# Shaping an antibody against a DUF2277 protein

Our target is a DUF2277 domain-containing protein from Nocardia, and the binder is an antibody Fv, numbered sequentially along each chain. Nothing here is measured: every structure and outcome comes from computational prediction.

Target: MSSNITLLRGLEPAPTEQEIYAAALQYVRTVGGVSGLSSTTKAAVDKAVNAIAAATTQLLADLPDVRVAPATTEPPPPRDRAVAEAE

Starting design: VH: EVQLVESGGGLIQPGGSLRLSCAASGLTVSRFSMSWVRQAPGKGLEWVSVLSSSGSAYYAGSVKGRFTISRDNSKNTLYLQMNSLRAEDTAVYYCARQMFSPEFDVWGQGTTVTVSS VL: DIQMTQSPSSLSASVGDRVTITCRASQSISYKVNWYQQKPGKAPKLLIYAADILQSGVPSRFSGSGSGTDFTLTISSLQPEDFATYYCQQGYDSPPLTFGPGTKVDIK

Computed backbone of the complex, before any changes:
Amino acid sequence: MSSNITLLRGLEPAPTEQEIYAAALQYVRTVGGVSGLSSTTKAAVDKAVNAIAAATTQLLADLPDVRVAPATTEPPPPRDRAVAEAE
Amino acid sequence: EVQLVESGGGLIQPGGSLRLSCAASGLTVSRFSMSWVRQAPGKGLEWVSVLSSSGSAYYAGSVKGRFTISRDNSKNTLYLQMNSLRAEDTAVYYCARQMFSPEFDVWGQGTTVTVSS
Amino acid sequence: DIQMTQSPSSLSASVGDRVTITCRASQSISYKVNWYQQKPGKAPKLLIYAADILQSGVPSRFSGSGSGTDFTLTISSLQPEDFATYYCQQGYDSPPLTFGPGTKVDIK
Repeated sequence: MSSNITLLRGLEPAPTEQEIYAAALQYVRTVGGVSGLSSTTKAAVDKAVNAIAAATTQLLADLPDVRVAPATTEPPPPRDRAVAEAE
Repeated sequence: EVQLVESGGGLIQPGGSLRLSCAASGLTVSRFSMSWVRQAPGKGLEWVSVLSSSGSAYYAGSVKGRFTISRDNSKNTLYLQMNSLRAEDTAVYYCARQMFSPEFDVWGQGTTVTVSS
Repeated sequence: DIQMTQSPSSLSASVGDRVTITCRASQSISYKVNWYQQKPGKAPKLLIYAADILQSGVPSRFSGSGSGTDFTLTISSLQPEDFATYYCQQGYDSPPLTFGPGTKVDIK
């Protein structure tokens, strides 16, 4: 997996359009299995990437602001061991 | 909630100068490509300028050399400096966020510029 | 520059009608057309982007189609709030971005 698909919510500074685009591009190329671009493949890839980037922009705007959780609260979920790191 | 609010319009004589402001809330202007789009009275829409998140500026041929797009990141505000104004610059000026296709998904309500003797 | 034309320039329609508006580019622009609605005294509102993708919050009675040079906006069942002017816009490759001249939809 490439580094471009990463946590974008709560970054400081907030993610730029280029960071959102890079994540969308990596997703589309990975899922589509596309490493080279013909003129037909390029149009399909570009359209998908632009749509996913727009949806991701809306998703990040719609999600609540990320807050640093207090270090001392709440029992962990059963089964899972969660390590929260403040940023 | 994303909001863009334009200001700075007014009545000006030909040859004059005016600076438009677009104050943003709910988005950071430096993170996106931001555009100015204008509409003359009774006419259609005309793209004027874009400032990319990397700071590259582009202009319509009709305004190149007279208009300068800029931003102040500390105020989260986009600007359009308009010099050597002409009657044909009379329009409502909208600030808009330019997305990836490119489309304009968020618009302000506009500010009116009237250039007349 | 890419010239955009729209047809018709205006139309009259009744509530419930199917309305079709066409937009033509002077050269192929692939899928890169967007559609906007504008009511008097208001800013434009994005309806459709990338030819056929519905913007979030836009009613499903709006749809877009086409590729290359010919594009269509369709309103499947016109509602009272849909009386407005509709613009297409191309975003192909390099500035300038250009808009069509608009299609006014009036109540019959």

The heavy chain grips the start of a target helix, with heavy Arg31, Ser33 and Ser53 all hydrogen-bonding to Glu17. Heavy Phe100 lies between that helix and another, against target Glu17, Tyr21, Asn50, Ala53 and Ala54. Further along the second helix, light Tyr31 covers target Ala43, Asp46 and Lys47, and light Asp52 forms a salt bridge with that lysine. This is our first working design.

## Step 1: heavy A57T/F100Y/P102N

Introduced together, heavy A57T/F100Y/P102N leave predicted affinity about the same. In CDR-H3, Tyr100 keeps the phenylalanine's contacts and adds a hydrogen bond to target Thr57, while the other two positions make no lasting contact. An extra bond need not bring a net gain, and the working design stands.

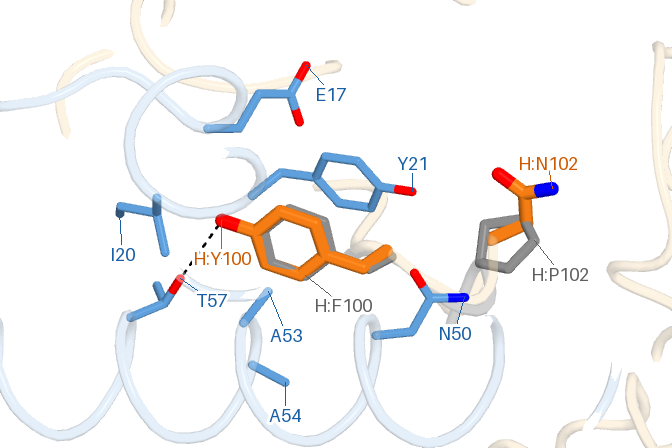
Heavy F100Y/P102N near target Tyr21, Asn50 and Thr57, with old side chains gray, new ones orange and target residues blue. Dashes in these pictures mark polar contacts in a single prediction; a bond that most other predictions lack is treated as absent in the text.

## Step 2: light P96G

With light P96G, binding is expected to stay roughly level. Glycine frees the backbone where proline restrains it, but neither engages the target from this CDR-L3 position. The mutation is set aside.

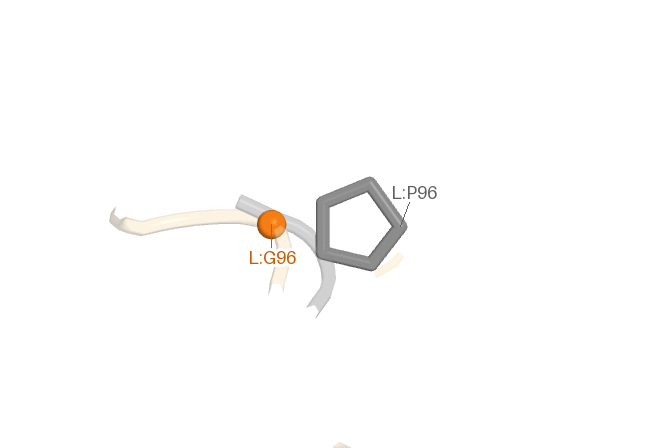
Light P96G, with no target residue close enough to draw.

## Step 3: heavy R31W/S33H, light A50Q

Heavy R31W/S33H with light A50Q greatly weakens predicted binding, and no reliable pose emerges. In the working design, heavy Arg31 rests on target Pro15 and Thr16, heavy Ser33 bonds to Glu17, and light Ala50 lies against Lys47. Bulkier replacements may crowd these sites, though we cannot say which matters most.

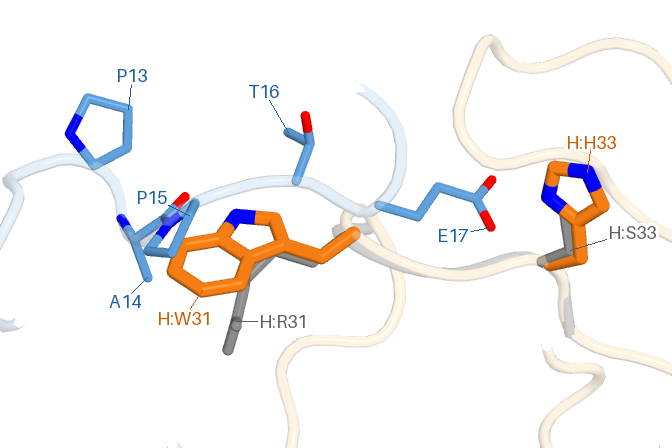
Heavy R31W/S33H overlaid on the earlier pose, beside target Pro13 through Glu17.

## Step 4: heavy S33D

One would expect heavy S33D to bind far more weakly. The serine in CDR-H1 hydrogen-bonds to target Glu17 through both backbone and side chain, whereas the variant cannot be placed with confidence. Aspartate probably fails because it swaps a small hydrogen-bond donor for a negative charge facing another negative charge.

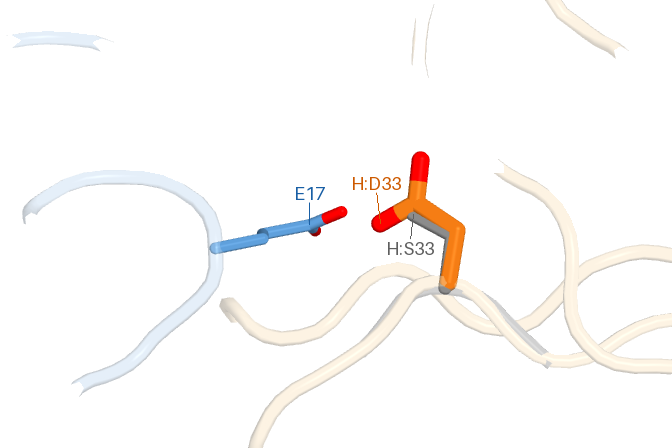
Heavy S33D overlaid on the earlier pose, next to target Glu17.

## Step 5: heavy R31L/F100Y/S101T

Heavy R31L/F100Y/S101T gives a lower predicted affinity, and the pose becomes uncertain. Since Tyr100 is tolerated in step 1, suspicion falls on the other two mutations. Leucine may fit the target's Pro15 loop less well than the long arginine, or branched threonine may disturb CDR-H3 where serine only grazes target Asn50.

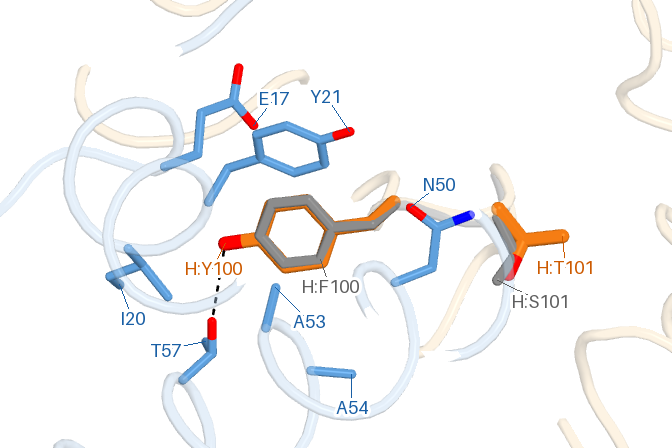
Heavy F100Y/S101T, with target residues including Tyr21, Asn50 and Ala54.

## Step 6: heavy R31Q/F100L, light Y49D

For heavy R31Q/F100L with light Y49D, binding is expected to fall sharply, with no dependable pose. Besides changing heavy Arg31, this removes the heavy Phe100 ring from between the helices and puts a charge where light Tyr49, a framework residue, meets target Ala51. Lost nonpolar packing is a plausible cause, but the effects cannot be separated.

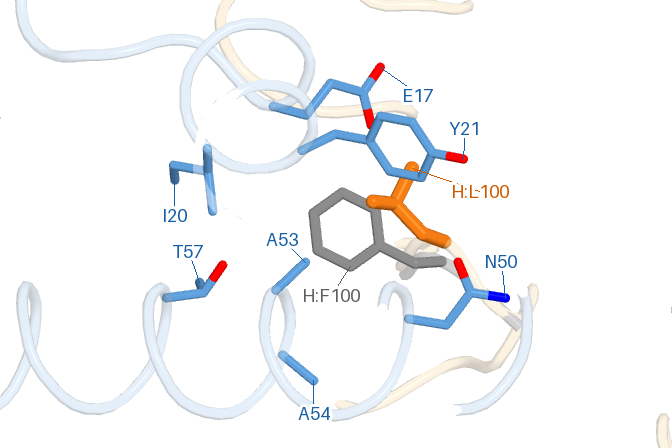
Heavy F100L overlaid on the earlier pose, among target Glu17, Tyr21, Asn50 and Ala54.

## Step 7: heavy S53N, light Y31F/A50L

Heavy S53N with light Y31F/A50L severely weakens modelled binding and leaves the pose unresolved. Heavy Ser53 normally bonds to target Glu17 and Gln18, and light Tyr31 to target Asn50 and the Lys47 backbone. Both hydroxyls disappear, while leucine adds bulk beside Lys47, so both ends of the interface may suffer.

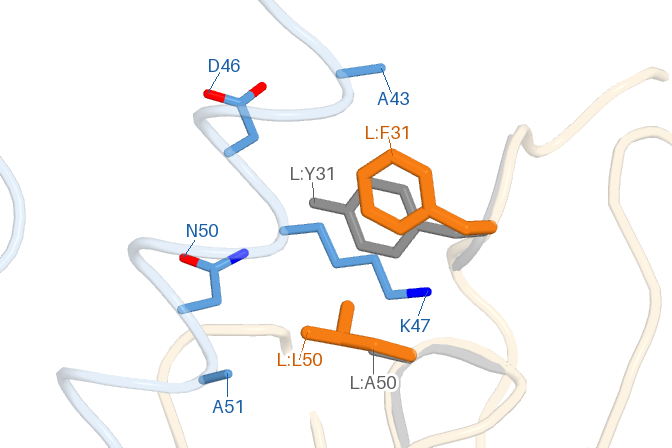
Light Y31F/A50L overlaid on the earlier pose, near target Asp46, Lys47 and Asn50.

## Step 8: heavy Y58N/F100Y, light P96G

One would expect heavy Y58N/F100Y with light P96G to bind more tightly, so this becomes the working design. Heavy Tyr100 again bonds to target Thr57. Nearby, heavy Ser53 gains a backbone hydrogen bond to target Glu17, while heavy Arg31 loses its packing on Thr16.

Neither heavy position 58 nor light position 96 holds a steady contact, before or after. F100Y and P96G each appeared earlier without a gain, so the benefit may come from Y58N or from the combination.

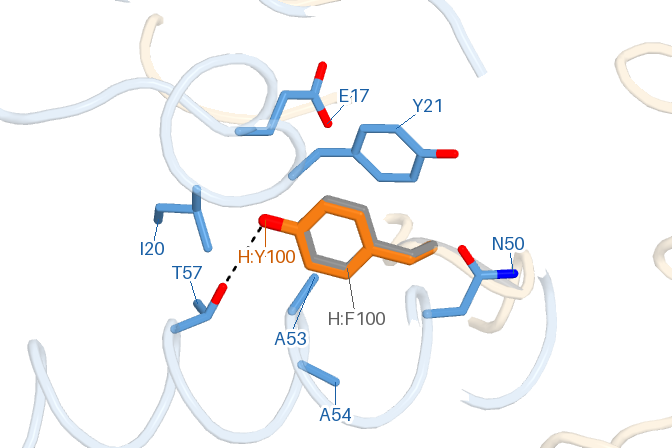
Heavy F100Y among target Glu17, Tyr21, Asn50, Ala53, Ala54 and Thr57.

## Step 9: heavy S54D

Heavy S54D improves predicted affinity and is carried forward. At this CDR-H2 position, serine and aspartate alike only brush target Gln18. The gain belongs to this mutation alone, yet the contacts do not explain it; an effect on the loop's shape is one possibility.

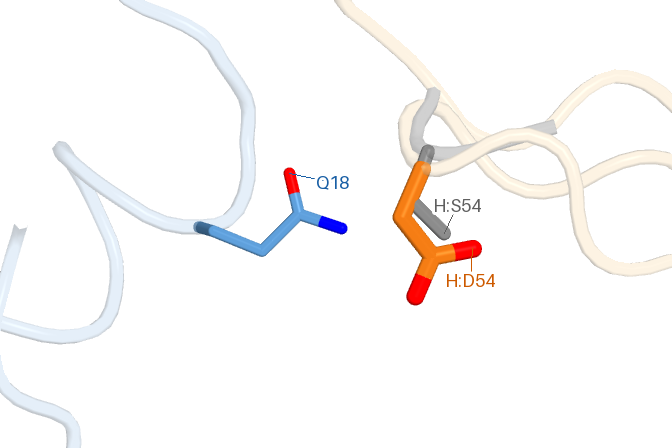
Heavy S54D beside target Gln18.

## Step 10: light I29V

With light I29V, binding is expected to hold about steady. The CDR-L1 side chain shrinks by one carbon and stays hydrophobic, and neither form has a persistent target contact. We keep the working design.

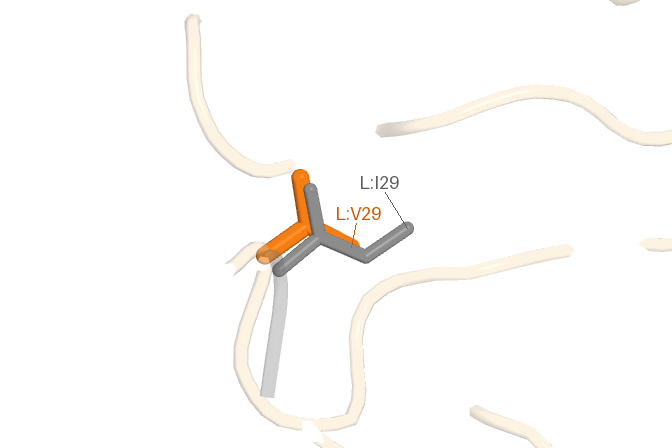
Light I29V, with no target residue within drawing range.

## Step 11: heavy F32L, light S30G/Y31F

Heavy F32L with light S30G/Y31F weakens predicted binding. Light Phe31 still covers target Ala43, Asp46 and Lys47, but lacks the hydroxyl that in the working design bonds to Asp46 and the Lys47 backbone. Heavy Leu32 only skims target Thr57, where phenylalanine packed, and light Gly30 gives up a faint contact with Ala43.

The heavy chain's bonds also rearrange: Arg31 trades the target's Pro15 backbone for that of Ala14, Arg97 reaches target Gln58, and Ser53 loses its backbone bond to Glu17. The gains apparently do not cover the losses.

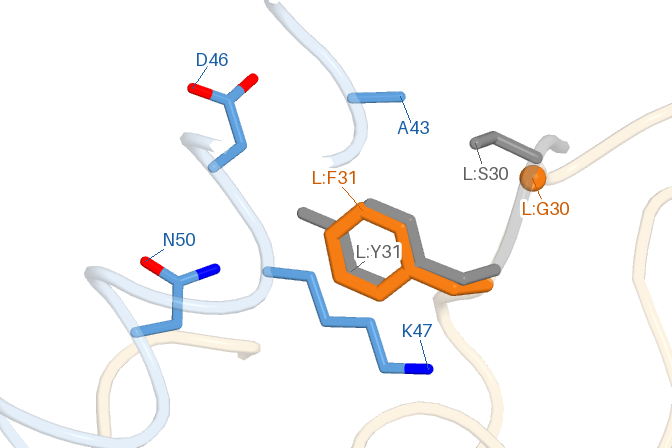
Light S30G/Y31F facing target Ala43, Asp46, Lys47 and Asn50.

## Step 12: light K32Y

One would expect light K32Y to bind much more weakly. In the working design, this CDR-L1 lysine forms a salt bridge with target Asp46; with tyrosine, no trustworthy pose is found. A neutral, bulky ring cannot replace the charge pair, which is the likely reason.

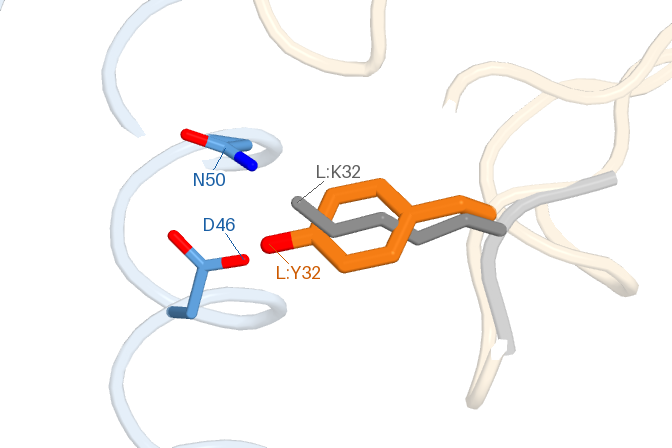
Light K32Y overlaid on the earlier pose, near target Asp46 and Asn50.

## Step 13: heavy R97H, light Y31L/Y49L

Heavy R97H with light Y31L/Y49L gives a far lower predicted affinity and no convincing pose. Heavy Arg97 and light Tyr49 touch the target only lightly, whereas light Tyr31 both packs and bonds around target Asp46 and Lys47. Losing its ring and hydroxyl is the leading suspect, though this is not isolated.

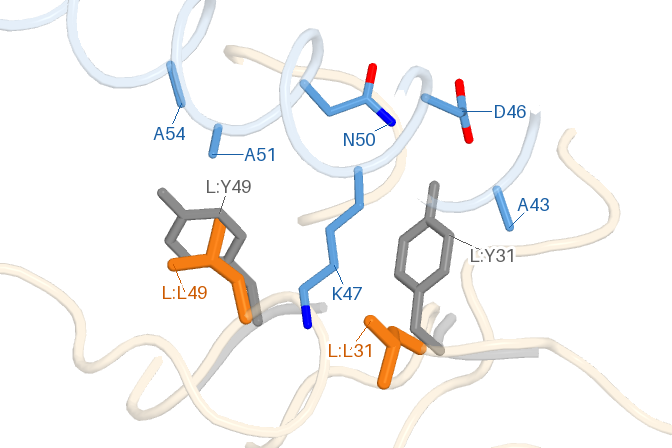
Light Y31L/Y49L overlaid on the earlier pose, along target Ala43, Asp46, Lys47 and Ala51.

## Step 14: heavy R31W/S33K/M99Y

With heavy R31W/S33K/M99Y, binding is expected to drop steeply, and the pose is again uncertain. Lysine might seem a natural partner for target Glu17, but it may be too long for the serine's place. Tryptophan and tyrosine could also disrupt the fit of heavy Arg31 at the target's Pro15 loop and heavy Met99 on target Ala54 and Thr57.

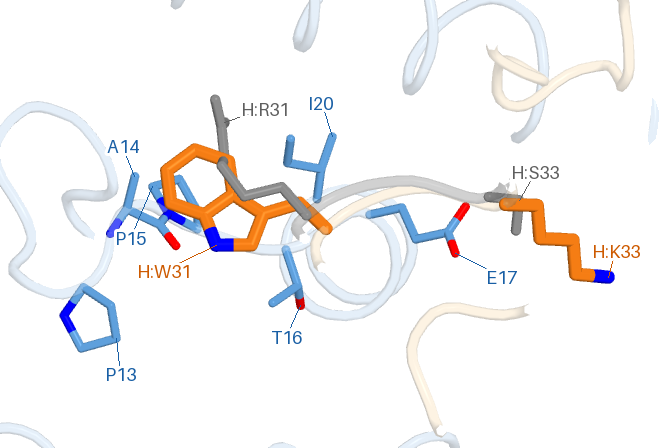
Heavy R31W/S33K overlaid on the earlier pose, near target Pro15, Glu17 and Ile20.

## Step 15: heavy S52P/A57T, light I29V

Heavy S52P/A57T with light I29V improves predicted binding, and all three are kept. Heavy Pro52, like the serine before it, just grazes target Glu17, and the other two stay out of steady contact. Proline may stiffen CDR-H2 next to heavy Ser53, but the contacts offer no explanation and S52P is not tested alone.

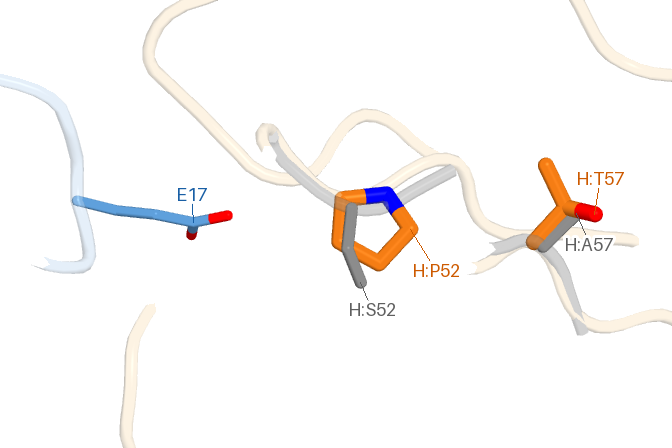
Heavy S52P/A57T, with target Glu17.

## The resulting design

The best design carries heavy S52P/S54D/A57T/Y58N/F100Y and light I29V/P96G. It is predicted to bind far better than the start, with moderate confidence in its interface.

Final design: VH: EVQLVESGGGLIQPGGSLRLSCAASGLTVSRFSMSWVRQAPGKGLEWVSVLPSDGSTNYAGSVKGRFTISRDNSKNTLYLQMNSLRAEDTAVYYCARQMYSPEFDVWGQGTTVTVSS VL: DIQMTQSPSSLSASVGDRVTITCRASQSVSYKVNWYQQKPGKAPKLLIYAADILQSGVPSRFSGSGSGTDFTLTISSLQPEDFATYYCQQGYDSPGLTFGPGTKVDIK

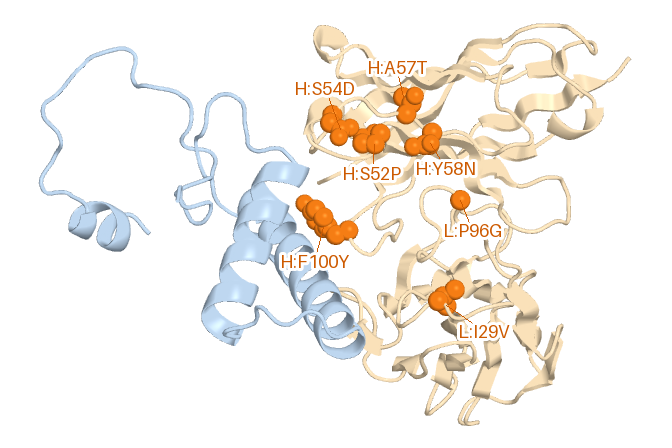
The whole final complex, with the target pale blue, the binder pale orange and side chains that differ from the start as orange spheres.

## What this target wants

The predictions favor small hydroxyl side chains at heavy 33 and 53 around target Glu17, with heavy Arg31 along the preceding loop. They favor an aromatic ring at heavy 100, where tyrosine also reaches target Thr57, supported by heavy Phe32 and Met99. On the light chain, Tyr31 supplies packing and hydrogen bonds, Lys32 pairs with target Asp46, and Asp52, Ala50 and Ile53 surround target Lys47.

The clearest things to avoid are a negative charge at heavy 33 and a neutral aromatic in place of light Lys32. Combined mutations also caution against replacing heavy Arg31, enlarging heavy Ser33 or light Ala50, and removing the light Tyr31 hydroxyl. Every predicted gain preserves the core contacts and includes a change at their margin, in CDR-H2.